# A nanobody against a bacterial DUF1902 protein

The target is a bacterial protein containing a DUF1902 domain.

Target sequence: MGKKAEIRLDILIKKEEDYFLAHCLQFDIVTTADTLEEVRKDIINLCRAHIEFSHEHDNLDYLFSPAPKEVWAEYLAMSKKEDCDVENTSFNDSPRMNPFTAQEVYCYA

The binder is a nanobody of 125 residues. Both chains are numbered sequentially, without an antibody numbering scheme.

Starting design: DVQLVESGGGLVNPGGSLRLSCAASGRTFSDYSYGWFRQAPGKEREFVVAINRNGRTLDAVSLEGRFTISRDNAKNTVYLQINSLRPEDTAVYYCASRQEFYGALFRGERQADYWGQGTLVTVSS

Computed backbone of the complex, before any changes:
């Protein structure tokens, strides 16, 4: 009863020369880490915290702040490539915040 | 509270270079990520570059790598090196900061918690 709507997140992951970068498109949140495992965990933690903060402070009008169109175009192009991994994960951490899903796209070199 | 004071703006010729400084105070410098934004006359404030605690950076692709951010934790100062200056780079440049978690780099104006007052860069045309 009173369940919050599910939030769908799109996450672009890229390998840089010596680190990984993850970009959540709905929130325009970016992070980096040394490994793929770390950057996947870190971007999810940042997105979770963003949703929690928005609920705790009644700031839901500013929850969504989409990334630039160029990042969306890159994400969509990469999501169609055969060499790219598309992972979907669901999170339902608390009834006091929205459950969310994350589609992560990463292209192996 | 964090206070940010930009300096180094001025009038420069096209093709020139300029280094802006942002002195930070009030909180532990090394716990923050920093960014530079700019606002040209009649335009919205736009993202330029950002840097996290580990020195990792993110820049606006449209600026073609002409803008380089760096930080000096010993001096509590963030820098913006601007190369190959063009008349369209004329703007007020703002330093911004946010307490950093999970290696985050902020590029959205609303993600920043603290702002400087800005420093004007004018590139003659």
């Amino acid at each position: 009863m009173g369940k919050k709507a599910e939030i769908r997140l799109d996450i672009l992951i890229k390998k840089e020369e010596d680190y990984f970068l993850a970009h959540c498109l709905q929130f325009d949140i970016v992070t980096t880490a040394d490994t793929l495992e770390e950057v996947r965990k870190d971007i999810i933690n940042l997105c979770r915290a963003h949703i929690e903060f928005s609920h705790e402070h009644d700031n839901l009008d500013y929850l969504f702040s989409p990334a630039p169109k160029e990042v969306w175009a890159e994400y969509l192009a990469m999501s169609k490539k055969e060499d790219c991994d598309v992972e979907n994960t669901s999170f339902n951490d608390s009834p006091r915040m929205n459950p969310f899903t994350a589609q992560e796209v990463y292209c192996y070199a | 509270d964090v206070q940010l004071v930009e300096s180094g703006g001025g009038l420069v010729n096209p093709g020139g270079s300029l280094r802006l400084s942002c002195a930070a105070s009030g909180r532990t410098f090394s716990d923050y990520s920093y960014g530079w934004f700019r606002q040209a006359p009649g335009k919205e404030r736009e993202f330029v570059v950002a840097i996290n605690r580990n020195g990792r950076t993110l820049d606006a692709v449209s600026l073609e790598g002409r803008f380089t951010i760096s930080r000096d934790n010993a001096k509590n100062t963030v820098y913006l090196q601007i190369n190959s200056l063009r008349p369209e780079d004329t703007a007020v440049y703002y330093c911004a900061s946010r307490q950093e978690f999970y290696g985050a780099l902020f590029r959205g104006e609303r993600q920043a918690d603290y702002w400087g007052q800005g420093t004007l860069v004018t590139v003659s045309s």

The site centres on the target's strand from D28 to A33. Around it lie a helix bearing D42, N45 and L46, and loops bearing Y19, D34, Y62, S65 and P68. The binder reaches it through its CDR2 and CDR3 loops.

Every structure and outcome here is a computed prediction, untested by experiment. Each variant is built on the running best and compared with it.

## 1. N52Y and A104L

What do N52Y and A104L together do to the strength of the complex?

Prediction: They weaken it greatly.

In the starting binder, N52 of CDR2 hydrogen-bonds to the target's T32, and A104 of CDR3 rests against the target's L46. Both replacements add bulk, and the variant cannot be placed reliably on the target. This pair alone cannot tell us which is responsible.

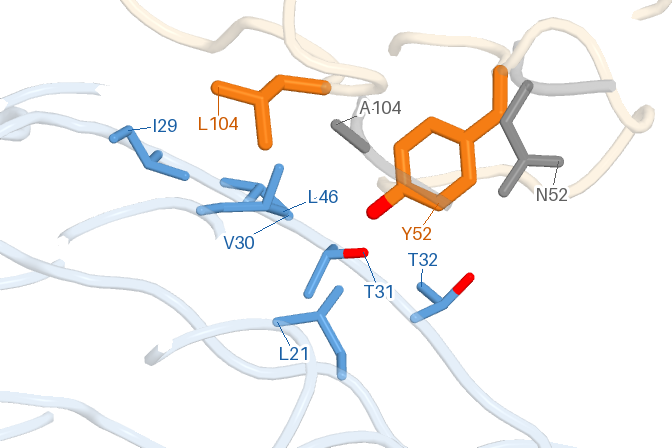
N52Y and A104L near the target's V30, T31, T32 and L46, with old side chains gray, new ones orange and target residues blue. These views use one predicted model apiece and draw its polar contacts as dashes; the description keeps to bonds found in a majority of the models.

## 2. L105F

Does the L105F variant hold on to the target more tightly?

Prediction: Seemingly not; its grip loosens.

L105 in CDR3 makes a backbone-to-backbone hydrogen bond with the target's V30 and lies against that residue. Phenylalanine keeps both contacts and reaches the target's T32, but the binder's R56 loses touch with T32. The ring may be crowding its neighbour.

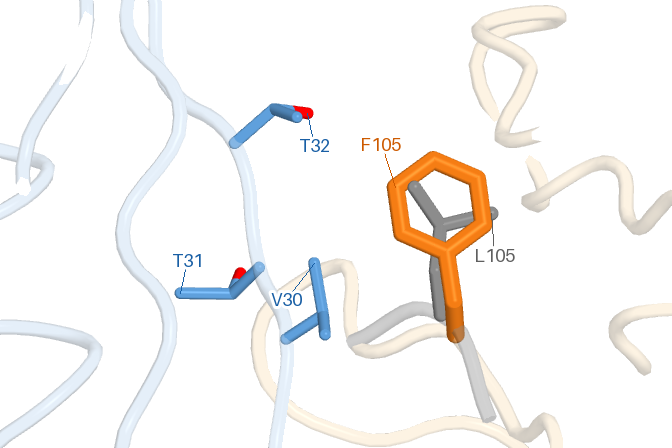
L105F beside the target's V30, T31 and T32.

## 3. G103M

Would you expect G103M to loosen this binder's hold on the target?

Prediction: Yes, it loosens considerably.

G103 in CDR3 hydrogen-bonds through its backbone to the target's T31. With methionine, no dependable binding arrangement emerges. Glycine has no side chain and permits unusual backbone angles, and either property could matter this close to the strand.

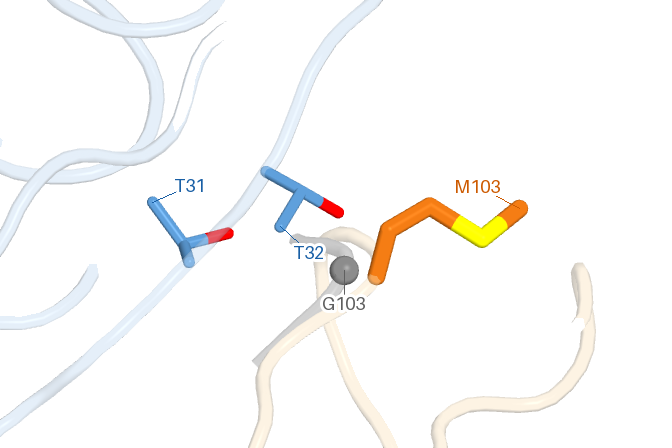
G103M beside the target's T31 and T32.

## 4. G103D

Does G103D strengthen or weaken the complex with the target?

Prediction: It weakens it severely.

Aspartate is shorter than methionine and charged, yet the binder's placement again becomes uncertain. When such different side chains fare alike, we can infer that the approach to the target's T31 favors glycine itself.

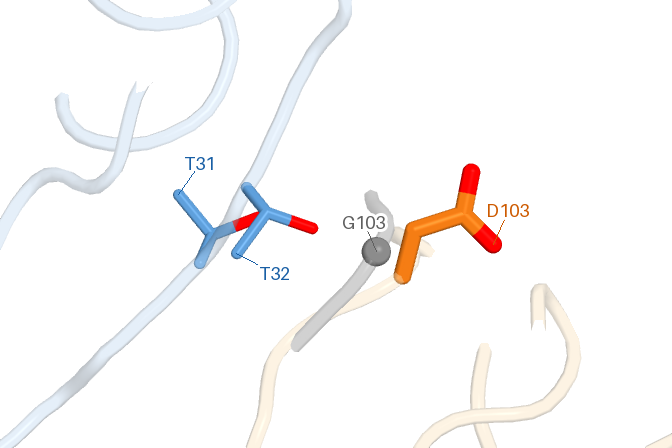
G103D, overlaid on the earlier design's pose, beside the target's T31 and T32.

## 5. L58W

Is the L58W variant a weaker or stronger partner for the target?

Prediction: Much weaker, it appears.

L58 in CDR2 makes a hydrophobic contact with the target's V30. Tryptophan is also hydrophobic, but its variant finds no convincing position on the target. The large, rigid ring probably exceeds the available space.

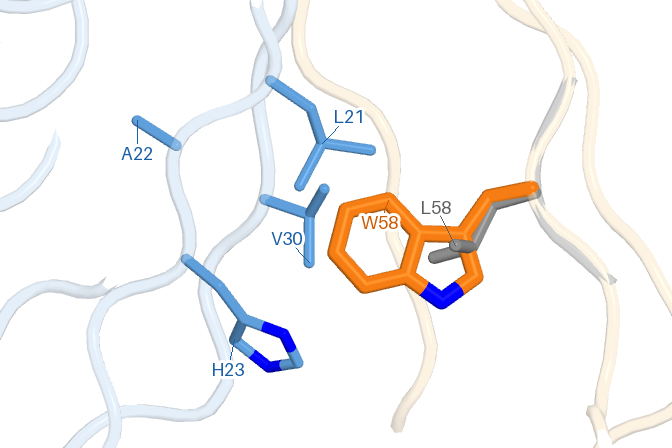
L58W, overlaid on the earlier design's pose, near the target's L21, A22, H23 and V30.

## 6. A104L

Does A104L alone make this nanobody a weaker binder of the target?

Prediction: No, a stronger one.

Like alanine, leucine meets the target's L46, and it presumably buries more hydrophobic surface there. This also points to N52Y as the likely trouble in the first variant. A104L joins the running best.

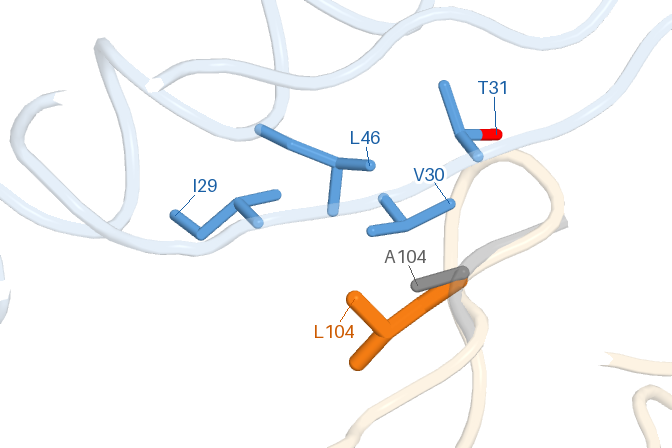
A104L near the target's I29, V30, T31 and L46.

## 7. R107F

What does R107F do to the strength of the complex?

Prediction: It weakens it sharply.

R107 in CDR3 forms a salt bridge with the target's D28 and leans on P68. Uncharged phenylalanine only grazes D28, and the binder's Q111 loses its hydrogen bond to that residue's backbone. The binder's L105 and F106 gain contacts with the target's T32 and V30 respectively, apparently too little compensation.

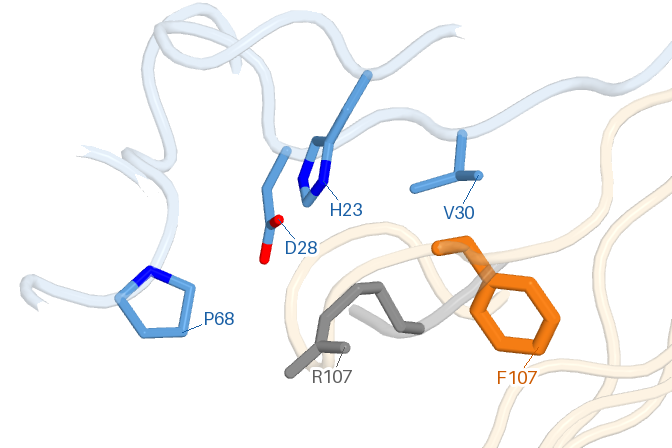
R107F near the target's H23, D28, V30 and P68.

## 8. L104T and R110T

Does the variant with L104T and R110T hold on more tightly?

Prediction: Seemingly not; its grip slackens.

Threonine 104 still touches the target's L46, but threonine 110 gives up arginine's contact with the target's Y62. Elsewhere in CDR3, G103 shifts its hydrogen bonding from the target's T31 to T32, and Y102 leaves N45. Shortening either side chain could contribute.

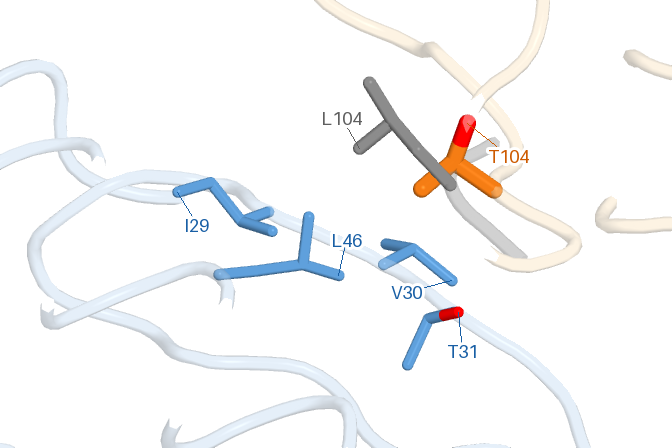
L104T near the target's I29, V30, T31 and L46.

## 9. N54K and G108N

Would you expect N54K and G108N to loosen the binder's hold?

Prediction: No, they tighten it.

Neither original residue has a lasting contact with the target. Now K54 in CDR2 forms a salt bridge with the target's D34, and N108 in CDR3 hydrogen-bonds to the target's S65. Both pairings suit their polar partners, though we cannot divide the credit. Both replacements are carried forward.

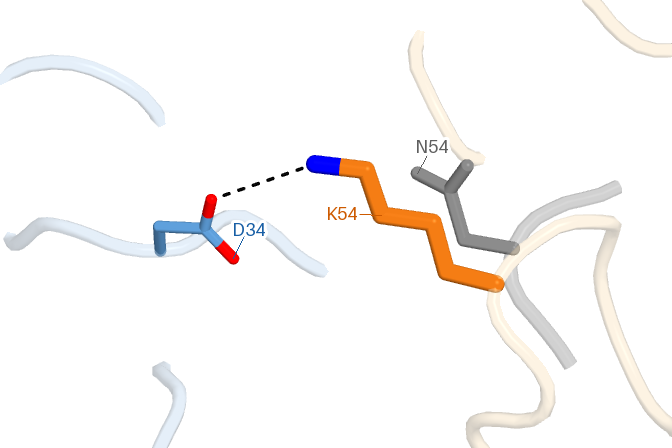
N54K beside the target's D34.

## 10. G103Q and R107W

Do G103Q and R107W strengthen or weaken the complex?

Prediction: They weaken it drastically.

The pair removes the glycine bonded to the target's T31 and the arginine paired with D28, leaving no trustworthy model of the complex. Each position has already proved sensitive, so either replacement might be enough.

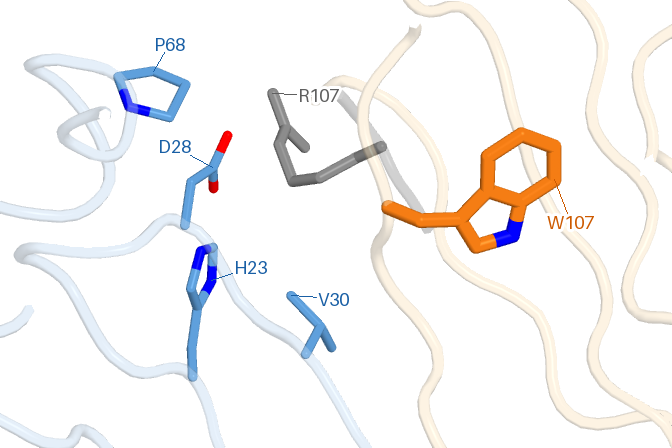
R107W, overlaid on the earlier design's pose, near the target's H23, D28, V30 and P68.

## 11. R56Q

Is the R56Q variant a weaker or stronger partner?

Prediction: Far weaker, it appears.

R56 in CDR2 lies along the target's Y19 and T32 and forms a salt bridge with D34. Glutamine keeps Y19 and hydrogen-bonds to T32, but has no charge to offer D34. The binder's K54 seems unable to stand in for the arginine.

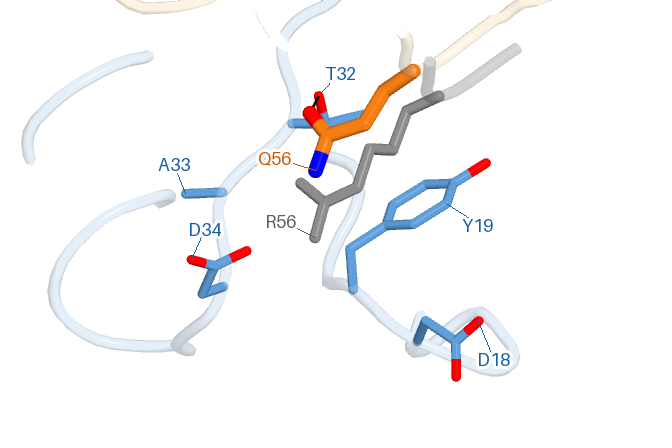
R56Q near the target's Y19, T32 and D34.

## 12. L105V and R107I

Do L105V and R107I make the nanobody a weaker binder?

Prediction: Yes, much weaker.

Valine 105 keeps the backbone bond to the target's V30 but no longer nestles against it. Isoleucine 107 touches the target's D28 and V30, without the salt bridge or the P68 contact. The binder's G103 gains a backbone bond to T32. The lost charge is a plausible cause, but valine may share the responsibility.

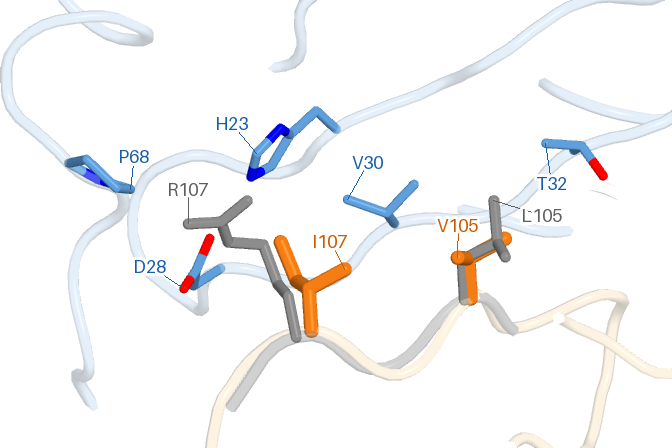
L105V and R107I near the target's D28, V30, T32 and P68.

## 13. Y102Q

What does Y102Q do to the strength of the complex?

Prediction: It weakens it.

Y102 in CDR3 spreads across D42, N45 and L46 on the target's helix, while its backbone bonds to T31. Glutamine keeps that bond and the D42 contact but loses N45 and L46. Although the binder's G103 gains a backbone bond to T32, the broad ring seems the better cover for this helix.

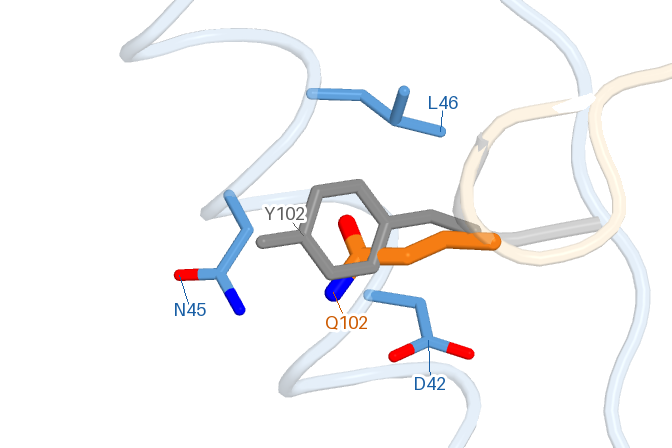
Y102Q beside the target's D42, N45 and L46.

## 14. F101R and L104A

Does the variant with F101R and L104A hold on more tightly?

Prediction: Seemingly not; its grip eases.

F101 in CDR3 only brushes the target's L46, and arginine makes similarly faint contact with L46 and A49. Alanine 104 still meets L46, but undoes a replacement that helped by itself. That reversal could explain the loss, leaving the effect of F101R unknown.

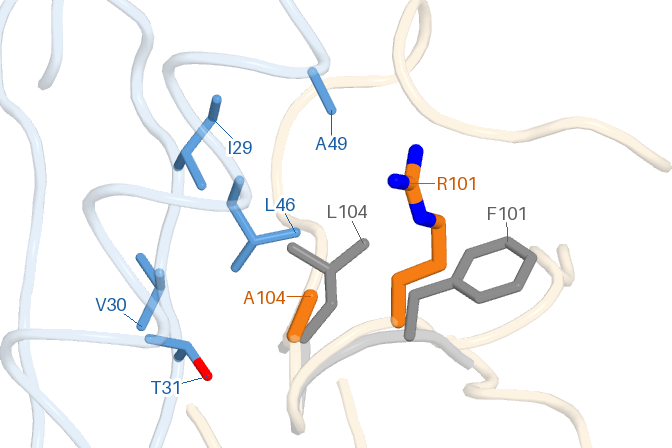
F101R and L104A near the target's V30, T31, L46 and A49.

## 15. R107Q

Would you expect R107Q to loosen the binder's hold?

Prediction: Yes, it loosens greatly.

Glutamine stays against the target's D28 and hydrogen-bonds to both it and H23, but the salt bridge and the P68 contact disappear. Neutral hydrogen bonds appear to be a poor substitute for arginine's charge and reach.

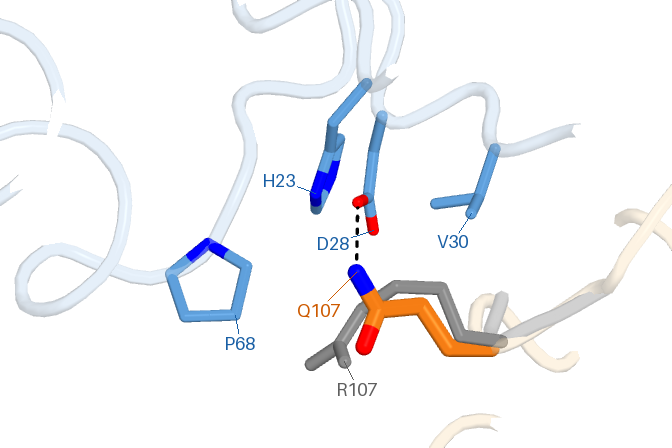
R107Q near the target's H23, D28, V30 and P68.

## 16. R56W

Does R56W strengthen or weaken the complex?

Prediction: It weakens it substantially.

Tryptophan covers the target's Y19, T32, A33 and D34. The binder also gains backbone hydrogen bonds from T57 to Y19 and from G103 to T32, and its L105 reaches T32. Yet, as with glutamine, the D34 salt bridge is gone, suggesting that charge matters more here than coverage.

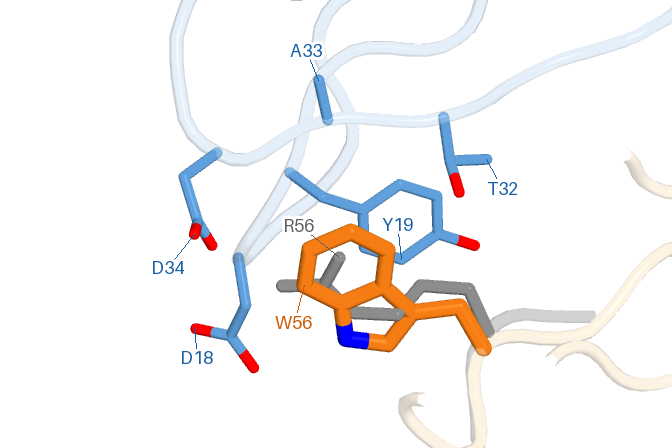
R56W near the target's Y19, T32, A33 and D34.

## 17. F106L

Is the F106L variant a weaker or stronger partner?

Prediction: Stronger, it appears.

Neither residue at this CDR3 position stays in contact with the target, so direct contacts do not explain the gain. The binder's N108 does acquire a hydrogen bond to the target's D28, perhaps because the loop settles differently. F106L enters the running best.

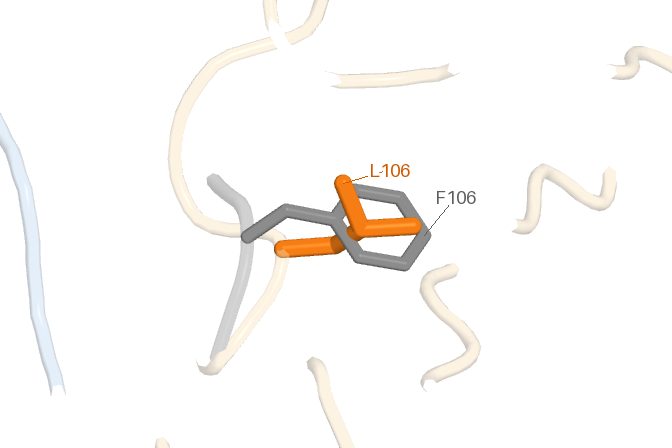
F106L, with no target residue close enough to be drawn.

## 18. R107Y

Does R107Y make the nanobody a weaker binder?

Prediction: Yes, weaker.

In the running best, R107 touches the target's V30 as well as D28 and P68. Tyrosine preserves these contacts and adds H23, which may be why the loss is less severe than with phenylalanine or glutamine, although the background also differs. It still cannot form the D28 salt bridge.

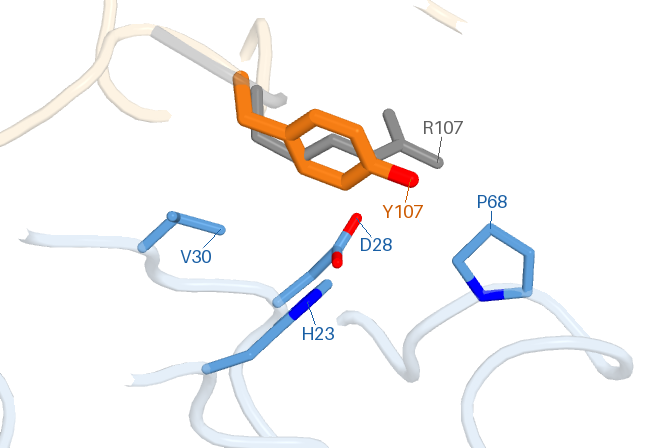
R107Y near the target's H23, D28, V30 and P68.

## The overall best design

The best design carries N54K, A104L, F106L and G108N. It is predicted to bind far better than the start, and its interface is modelled with confidence.

Final sequence: DVQLVESGGGLVNPGGSLRLSCAASGRTFSDYSYGWFRQAPGKEREFVVAINRKGRTLDAVSLEGRFTISRDNAKNTVYLQINSLRPEDTAVYYCASRQEFYGLLLRNERQADYWGQGTLVTVSS

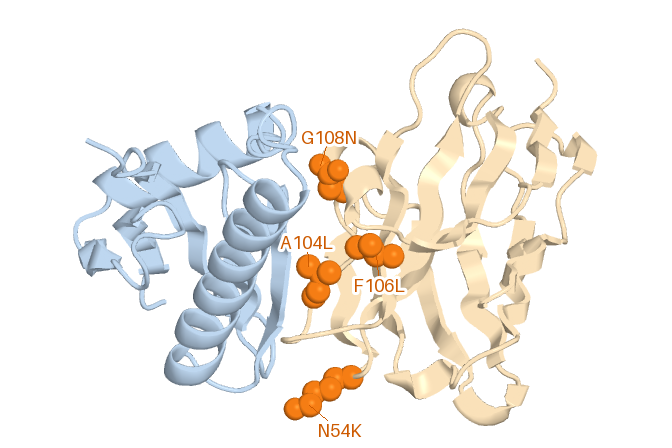
The whole final complex, with the target pale blue, the binder pale orange and side chains that differ from the start as orange spheres.

## What this target wants from a binder

The predictions favor positive charge at both ends of the target's strand: binder R107 facing D28 and R56 facing D34. Neutral replacements lose out even when they add contacts.

Along the strand, they favor glycine at binder position 103 against T31, asparagine at 52 against T32, and leucines at 58 and 105 against V30. Avoid adding a side chain at 103 or large rings at these other positions. The target's helix is best served by the broad ring of binder Y102 and by hydrophobic L104 against L46.

At the edges, the favored design pairs binder K54 with D34 and N108 with S65 and D28, though these replacements were tested only together. It keeps R110 against the target's Y62 and Q111 bonded to the D28 backbone. At binder position 106, the predictions prefer leucine to phenylalanine, probably for an indirect effect on the loop.